# Side-chain replacements in a minibinder against RusA

The starting design is a helical minibinder of 70 residues, modelled against the crossover junction endodeoxyribonuclease RusA.

Target sequence: MAKIDIVIPYPPSVNTYWRAVKGRVIISKRGREYRGAVDYAIRELDISGLPLLKRLRVVIKATMPDRRRRDIDNINKAALDALGYAGIFGDDEQIDDLRIIRGDVLSPGCLDIEITEIE

Starting design: FLFILLYNLVFRGNQEKASKFLKEIVLEEKGKEISDEEADELYLLAEKAFNSSSSVASFIRKVEKIVEAV

The two are predicted to dock like this:
């Protein structure tokens, strides 16, 4: 049963991660930069056994970037997109259990992510 | 960003890469180049900070103080 603990940057807001172009939604420049930063960080860790191909439990503990009111469900799409792009898992459909926990405030924030294979 | 990478590397016990990133952090924050030996000494302090921290935020705060003292 594999388990990965990683910390990645706090993502840009959902409204700046994606852009609406008539007829479709695409990743923005900020989204591509975030995706690249996560990919770089993961490559530096030399994690073996990727991508994870089983069913997954994902727990995200968010260090918030500031004290402003923020919905914690706004971070999951960008974070999961970046993790999938970086090759942690093949498809976020693999995730059967997802928890998001609001943590401390420290600018610019970060996400402490625990990924466990459950089958 | 570099503090986040440092956390990940210290968590995994990767002293070699963690010391390299500590050199980058000191250069960026203080404008100083430090030796490999000095970076290894800072790693031991970062490891102590990690072992005494219950959160990523606590770790980063402690390492910021360590770097500021360089």

All structures and binding outcomes here are computational estimates, and none has been measured.

The binder's first helix lies across a target strand (Asp5 to Pro9) and a target helix (Tyr40 to Leu45). From the binder's second helix, Lys17 and Phe21 reach target Glu44, while its fourth helix meets target Val105, Leu106, Cys110 and Asp112.

## 1. L9I and R61F

What L9I and R61F do to predicted binding is weaken it. In the starting design, binder Leu9 rests against target Leu45, and binder Arg61 hydrogen-bonds to the backbone of target Val105. Phenylalanine cannot supply that side-chain bond, but the variant has no reliable placement and neither replacement can be singled out. Both are dropped.

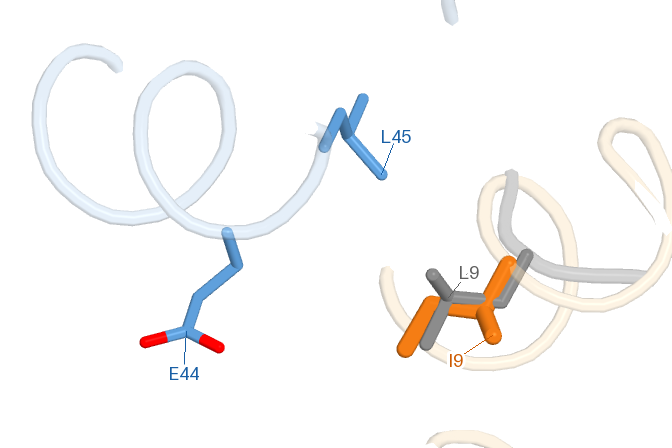
L9I is shown near target Glu44 and Leu45, with the old side chain gray, the new one orange and target residues blue. Throughout, dashed lines are the polar contacts of just the one model drawn; the text goes by what most predictions agree on, which may be fewer bonds.

## 2. I4L, N8Y and F11N

With I4L, N8Y and F11N, predicted affinity worsens greatly. Binder Ile4 normally nestles among target Val7, Ile8, Pro9 and Cys110, binder Asn8 hydrogen-bonds to the Val7 backbone, and binder Phe11 touches target Asp5. The new contacts are uncertain, though a bulky tyrosine may fit poorly against the strand. The starting design stays.

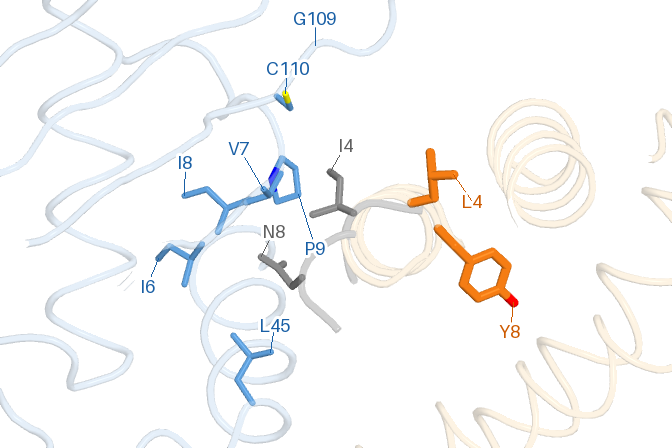
I4L and N8Y are shown with target residues including Val7, Pro9, Leu45 and Cys110.

## 3. L9Q

The modelled complex suggests that L9Q greatly tightens binding. Binder Leu9 trades its nonpolar contact with target Leu45 for a hydrogen bond from Gln9 to the backbone of target Glu44. An amide plausibly suits this helix end, where backbone carbonyls often lack partners. Elsewhere, binder Lys20 gains a salt bridge to Glu44, binder Ser55 and Ala57 engage target Asp104, and binder Phe1 leaves target Ala41. L9Q is carried forward.

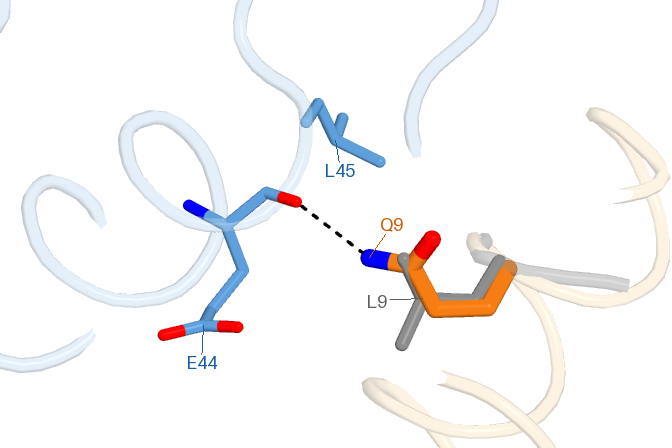
L9Q is shown beside target Glu44 and Leu45.

## 4. A57T

If we introduce A57T, we can expect looser binding. In the fourth helix, Thr57 keeps alanine's contact with target Leu106 and adds a hydrogen bond to target Thr63. However, both it and binder Ser55 lose hold of target Asp104, suggesting that the branched side chain costs more than it adds. Ala57 is retained.

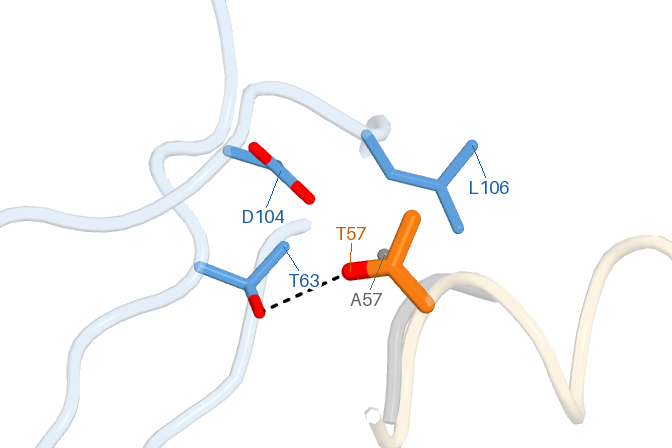
A57T is shown with target Thr63, Asp104 and Leu106.

## 5. R12D

Introducing R12D is predicted to lower binding sharply. Binder Arg12 lies against target Leu45, whereas the aspartate variant cannot be placed with confidence. A short, negative side chain may lose that contact and repel nearby target Asp5. The replacement is discarded.

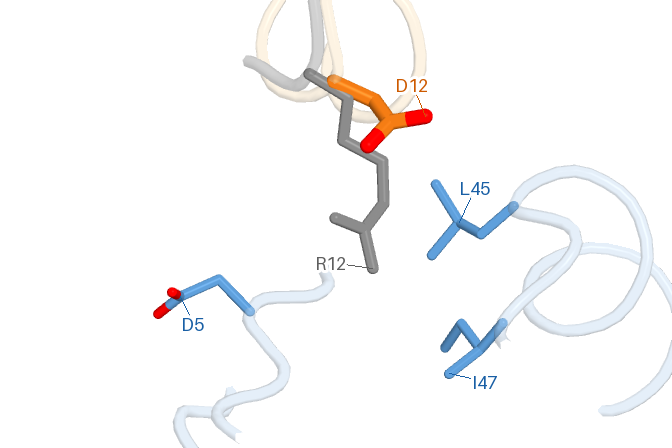
R12D is shown with target Asp5, Leu45 and Ile47.

## 6. F21N and V56E

Computed affinity after F21N and V56E stands far below that of the best design so far. Binder Phe21 had covered target Glu44, and binder Val56 had fitted against target Val7, Cys110 and Asp112. No dependable arrangement emerges, but glutamate would plausibly be unwelcome in a partly nonpolar site beside an aspartate. Neither replacement is kept.

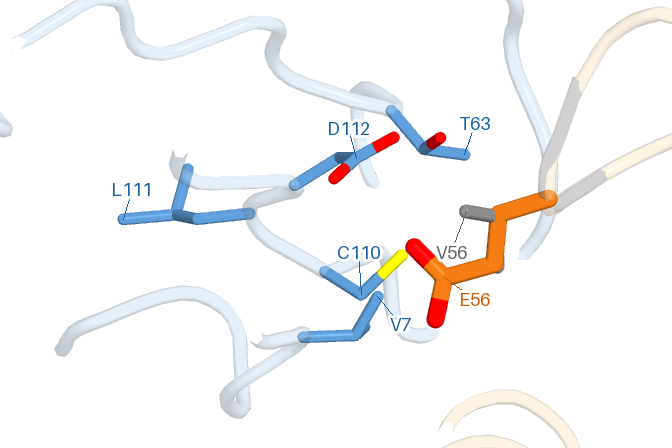
V56E, laid onto the earlier design's pose, is shown with target residues including Val7, Cys110 and Asp112.

## 7. F11K and R12I

What F11K and R12I do to modelled binding is strengthen it. Binder Lys11 preserves phenylalanine's contact with target Asp5 and adds a salt bridge to it, while binder Ile12 touches target Leu45 as arginine did. The new charge pair is a plausible explanation, although this variant alone cannot divide the credit. Both replacements are carried forward.

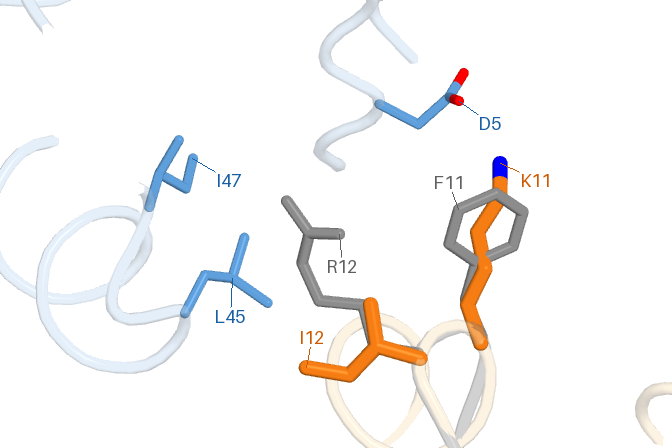
F11K and R12I are shown with target Asp5, Leu45 and Ile47.

## 8. Q9M, K17R and V56L

With Q9M, K17R and V56L, expected affinity falls steeply. Methionine cannot reproduce the bond from binder Gln9 to target Glu44, arginine may alter binder Lys17's salt bridges to target Glu44 and Asp46, and leucine may crowd target Val7 and Cys110. Without a trustworthy placement these remain conjectures. All three are dropped.

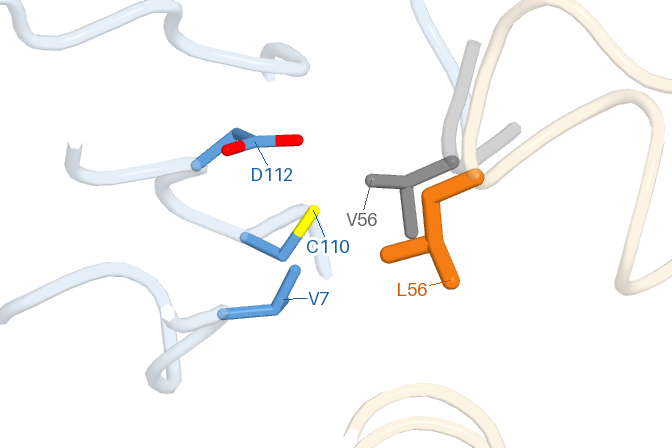
V56L is shown with target Val7, Cys110 and Asp112.

## 9. D40N

The modelled complex suggests that D40N leaves binding essentially unchanged. Neither side chain at this position in the binder's third helix keeps contact with the target, so the charge probably matters little. Asp40 stays.

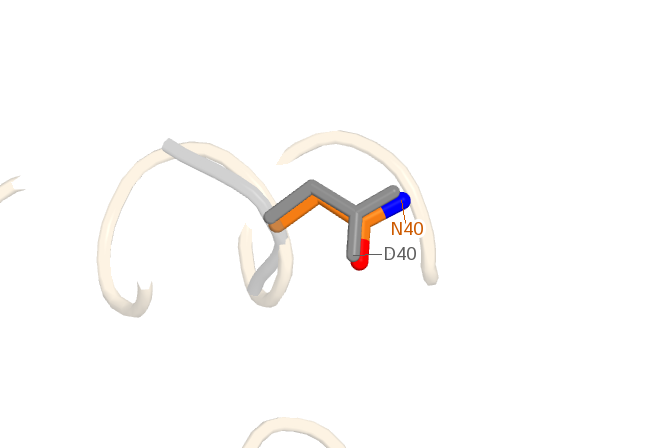
D40N is shown, with no target residue close enough to draw.

## 10. K20R

If we introduce K20R, we can expect roughly steady binding. In this comparison binder Lys20 only grazes target Tyr40, whereas Arg20 forms a salt bridge with target Glu44. Lysine makes that same bridge in variant 3, which may explain why arginine adds little. It is not adopted.

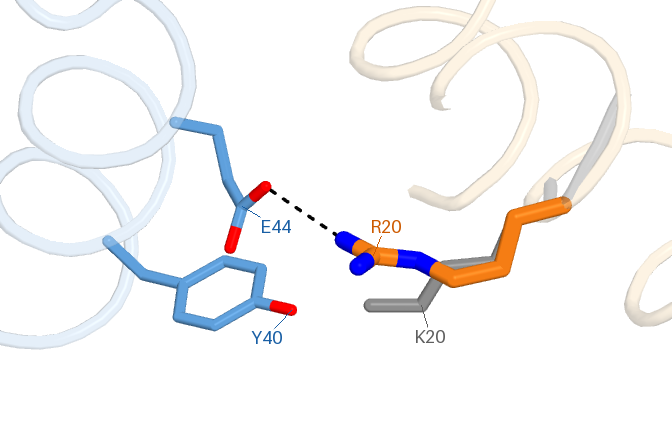
K20R is shown with target Tyr40 and Glu44.

## 11. I12R and V63I

Introducing I12R and V63I is predicted to leave binding about the same. Binder Arg12 keeps the contact with target Leu45 and adds a hydrogen bond to the backbone of target Asp5, with no evident benefit. Binder position 63 has no lasting target contact either way. Neither replacement is kept.

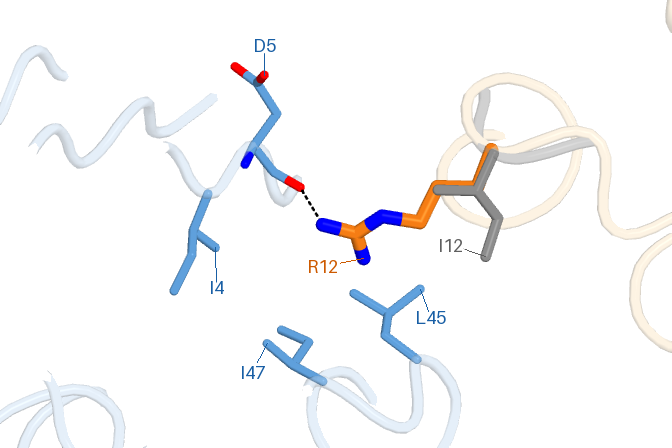
I12R is shown with the target's Ile4, Asp5, Leu45 and Ile47.

## 12. V63I

Computed affinity after V63I stands about level with that of the best design so far. Neither residue engages the target from this fourth-helix position, and Val63 stays. Read with variant 11, this implies that arginine and isoleucine serve similarly at binder position 12, pointing to F11K as the likelier source of the gain in variant 7.

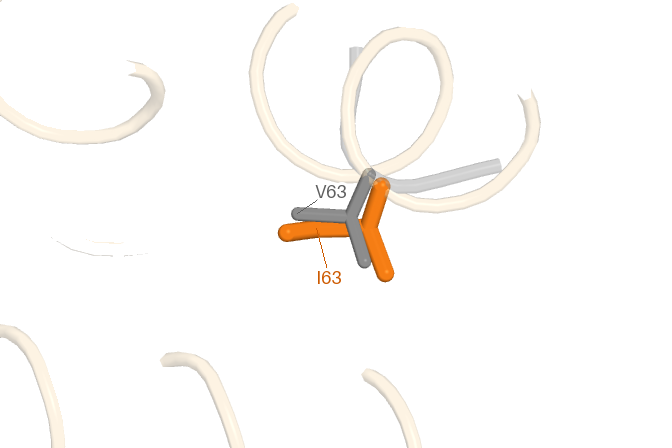
V63I is shown, with no target residue within drawing range.

## 13. Y7I and N8Y

What Y7I and N8Y do to predicted binding is weaken it severely. Binder Tyr7 and Asn8 both lean on target Val7, with Asn8 also bonding to its backbone; their replacements cannot be reliably located. Both variants containing N8Y fare badly, hinting that the small amide matters, though neither isolates it. The pair is discarded.

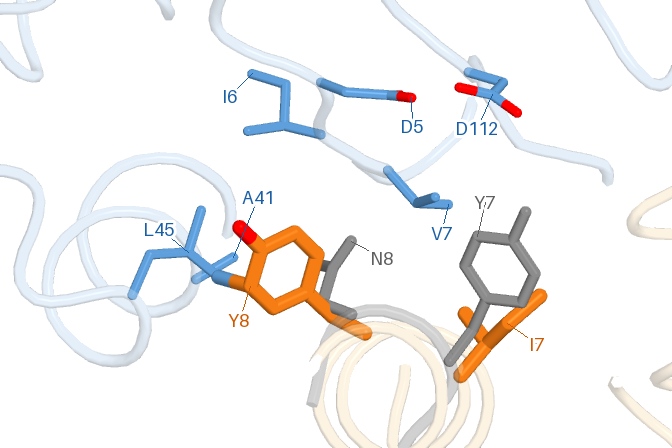
Y7I and N8Y are shown with target residues including Asp5, Val7 and Leu45.

## 14. K30R

With K30R, predicted affinity is more or less maintained. This replacement in the binder's second helix conserves charge, and neither residue has a persistent target contact. It is not carried forward.

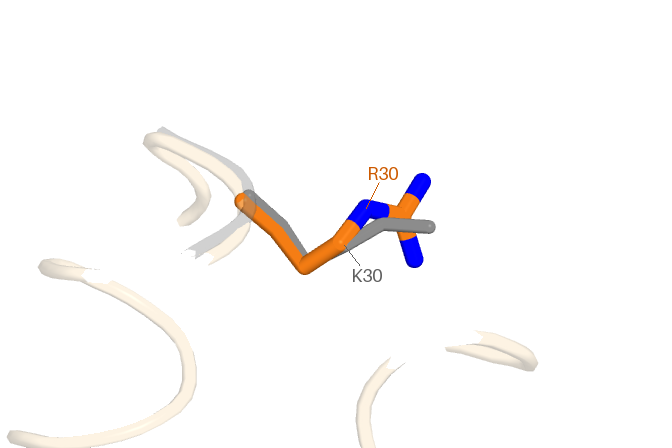
K30R is shown, with no target residue near enough to appear.

## 15. F1S

The modelled complex suggests that F1S tightens binding. At the binder's N-terminus, Phe1 touches target Pro9, Ala37 and Tyr40, whereas Ser1 makes no stable contact. The contacts do not explain the gain. F1S joins the best design so far.

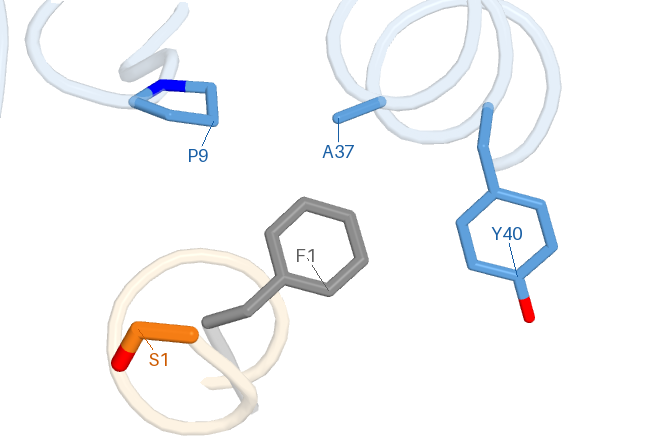
F1S is shown with target Pro9, Ala37 and Tyr40.

## 16. L5V, K11F and F21L

If we introduce L5V, K11F and F21L, we can expect much looser binding. K11F removes the charge that pairs with target Asp5. The other replacements shrink binder Leu5, which meets target Tyr40 and Ala41, and binder Phe21, which meets target Glu44. Any could contribute, and the resulting geometry is uncertain. None is kept.

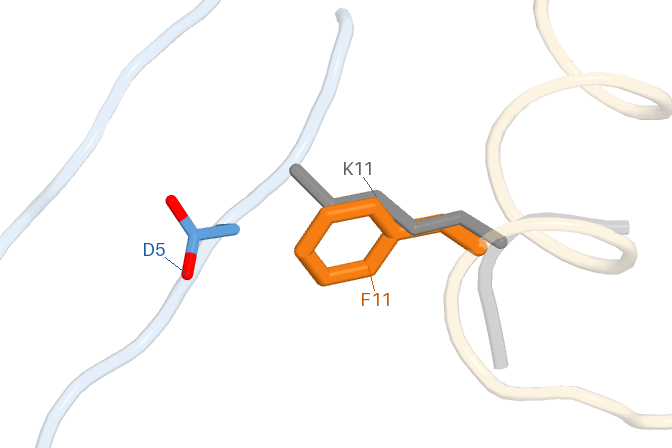
K11F is shown beside target Asp5.

## 17. K17F

Introducing K17F is predicted to lower binding greatly. Binder Lys17 forms salt bridges with target Glu44 and Asp46 and hydrogen-bonds to the Glu44 backbone, while Phe17 merely brushes Glu44. This acidic patch appears to need polar, charged interactions that a phenyl ring cannot offer. Lys17 is retained.

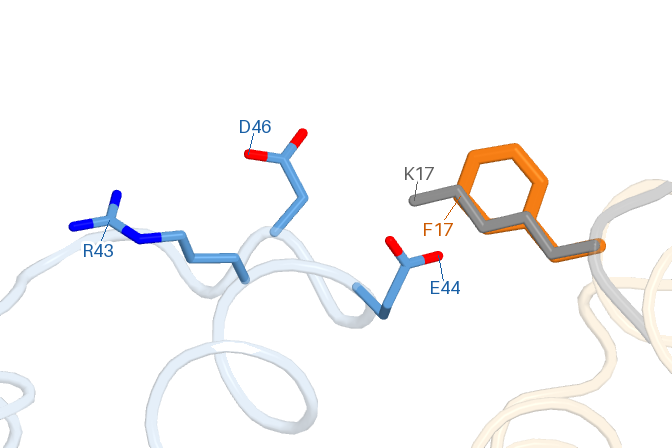
K17F is shown with target Arg43, Glu44 and Asp46.

## 18. K11R, I12R and K30I

Computed affinity after K11R, I12R and K30I stands above that of the best design so far. Binder Arg11 still lies against target Asp5, but the salt bridge moves to target Asp112, perhaps through arginine's longer reach. Binder Arg12 maintains the contact with target Leu45, and binder position 30 remains without a steady partner. No single replacement can be credited, and all three are kept.

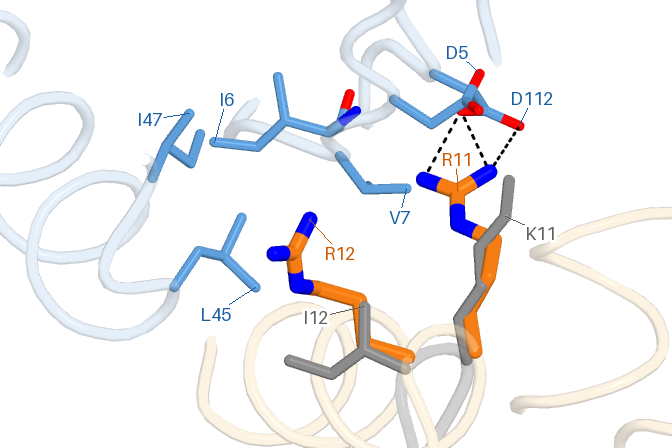
K11R and I12R are shown with target residues including Asp5, Leu45 and Asp112.

## The final design and what RusA favors

Variant 18 is the best design overall: SLFILLYNQVRRGNQEKASKFLKEIVLEEIGKEISDEEADELYLLAEKAFNSSSSVASFIRKVEKIVEAV

It differs from the start by F1S, L9Q, F11R and K30I, with position 12 back at arginine. Its interface is modelled with confidence, and its predicted binding is far stronger than that of the starting design.

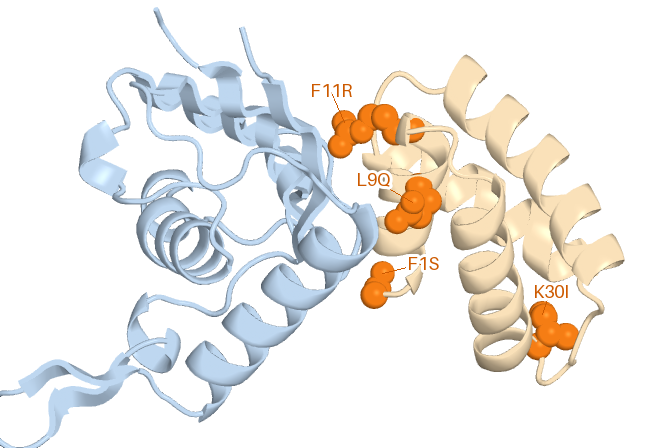
The final complex is shown with the target pale blue, the binder pale orange and side chains that differ from the start as orange spheres.

The predictions favor a nonpolar center bordered by hydrogen bonds and positive charges. Binder Ile4, Tyr7 and Val56 gather around target Val7, binder Leu5 and Phe21 cover the target helix near Tyr40, and binder Ile60 meets target Leu106. Binder Asn8, Gln9 and Arg61 bond to the target backbone at Val7, Glu44 and Val105, respectively. Among these positions, only Gln9 has its benefit established by a single replacement.

Around this center, the models favor lysine at binder position 17 for target Glu44 and Asp46, and a basic residue at position 11 for target Asp5 or Asp112. Binder position 12 accepts arginine or isoleucine, position 20 accepts lysine or arginine, position 57 does better with alanine than threonine, and position 1 does better with serine than phenylalanine. The clearest things to avoid are aspartate at binder position 12 and phenylalanine at 17. More tentatively, since they appear only alongside other replacements, the predictions also disfavor tyrosine at 8 and larger or acidic side chains at 56.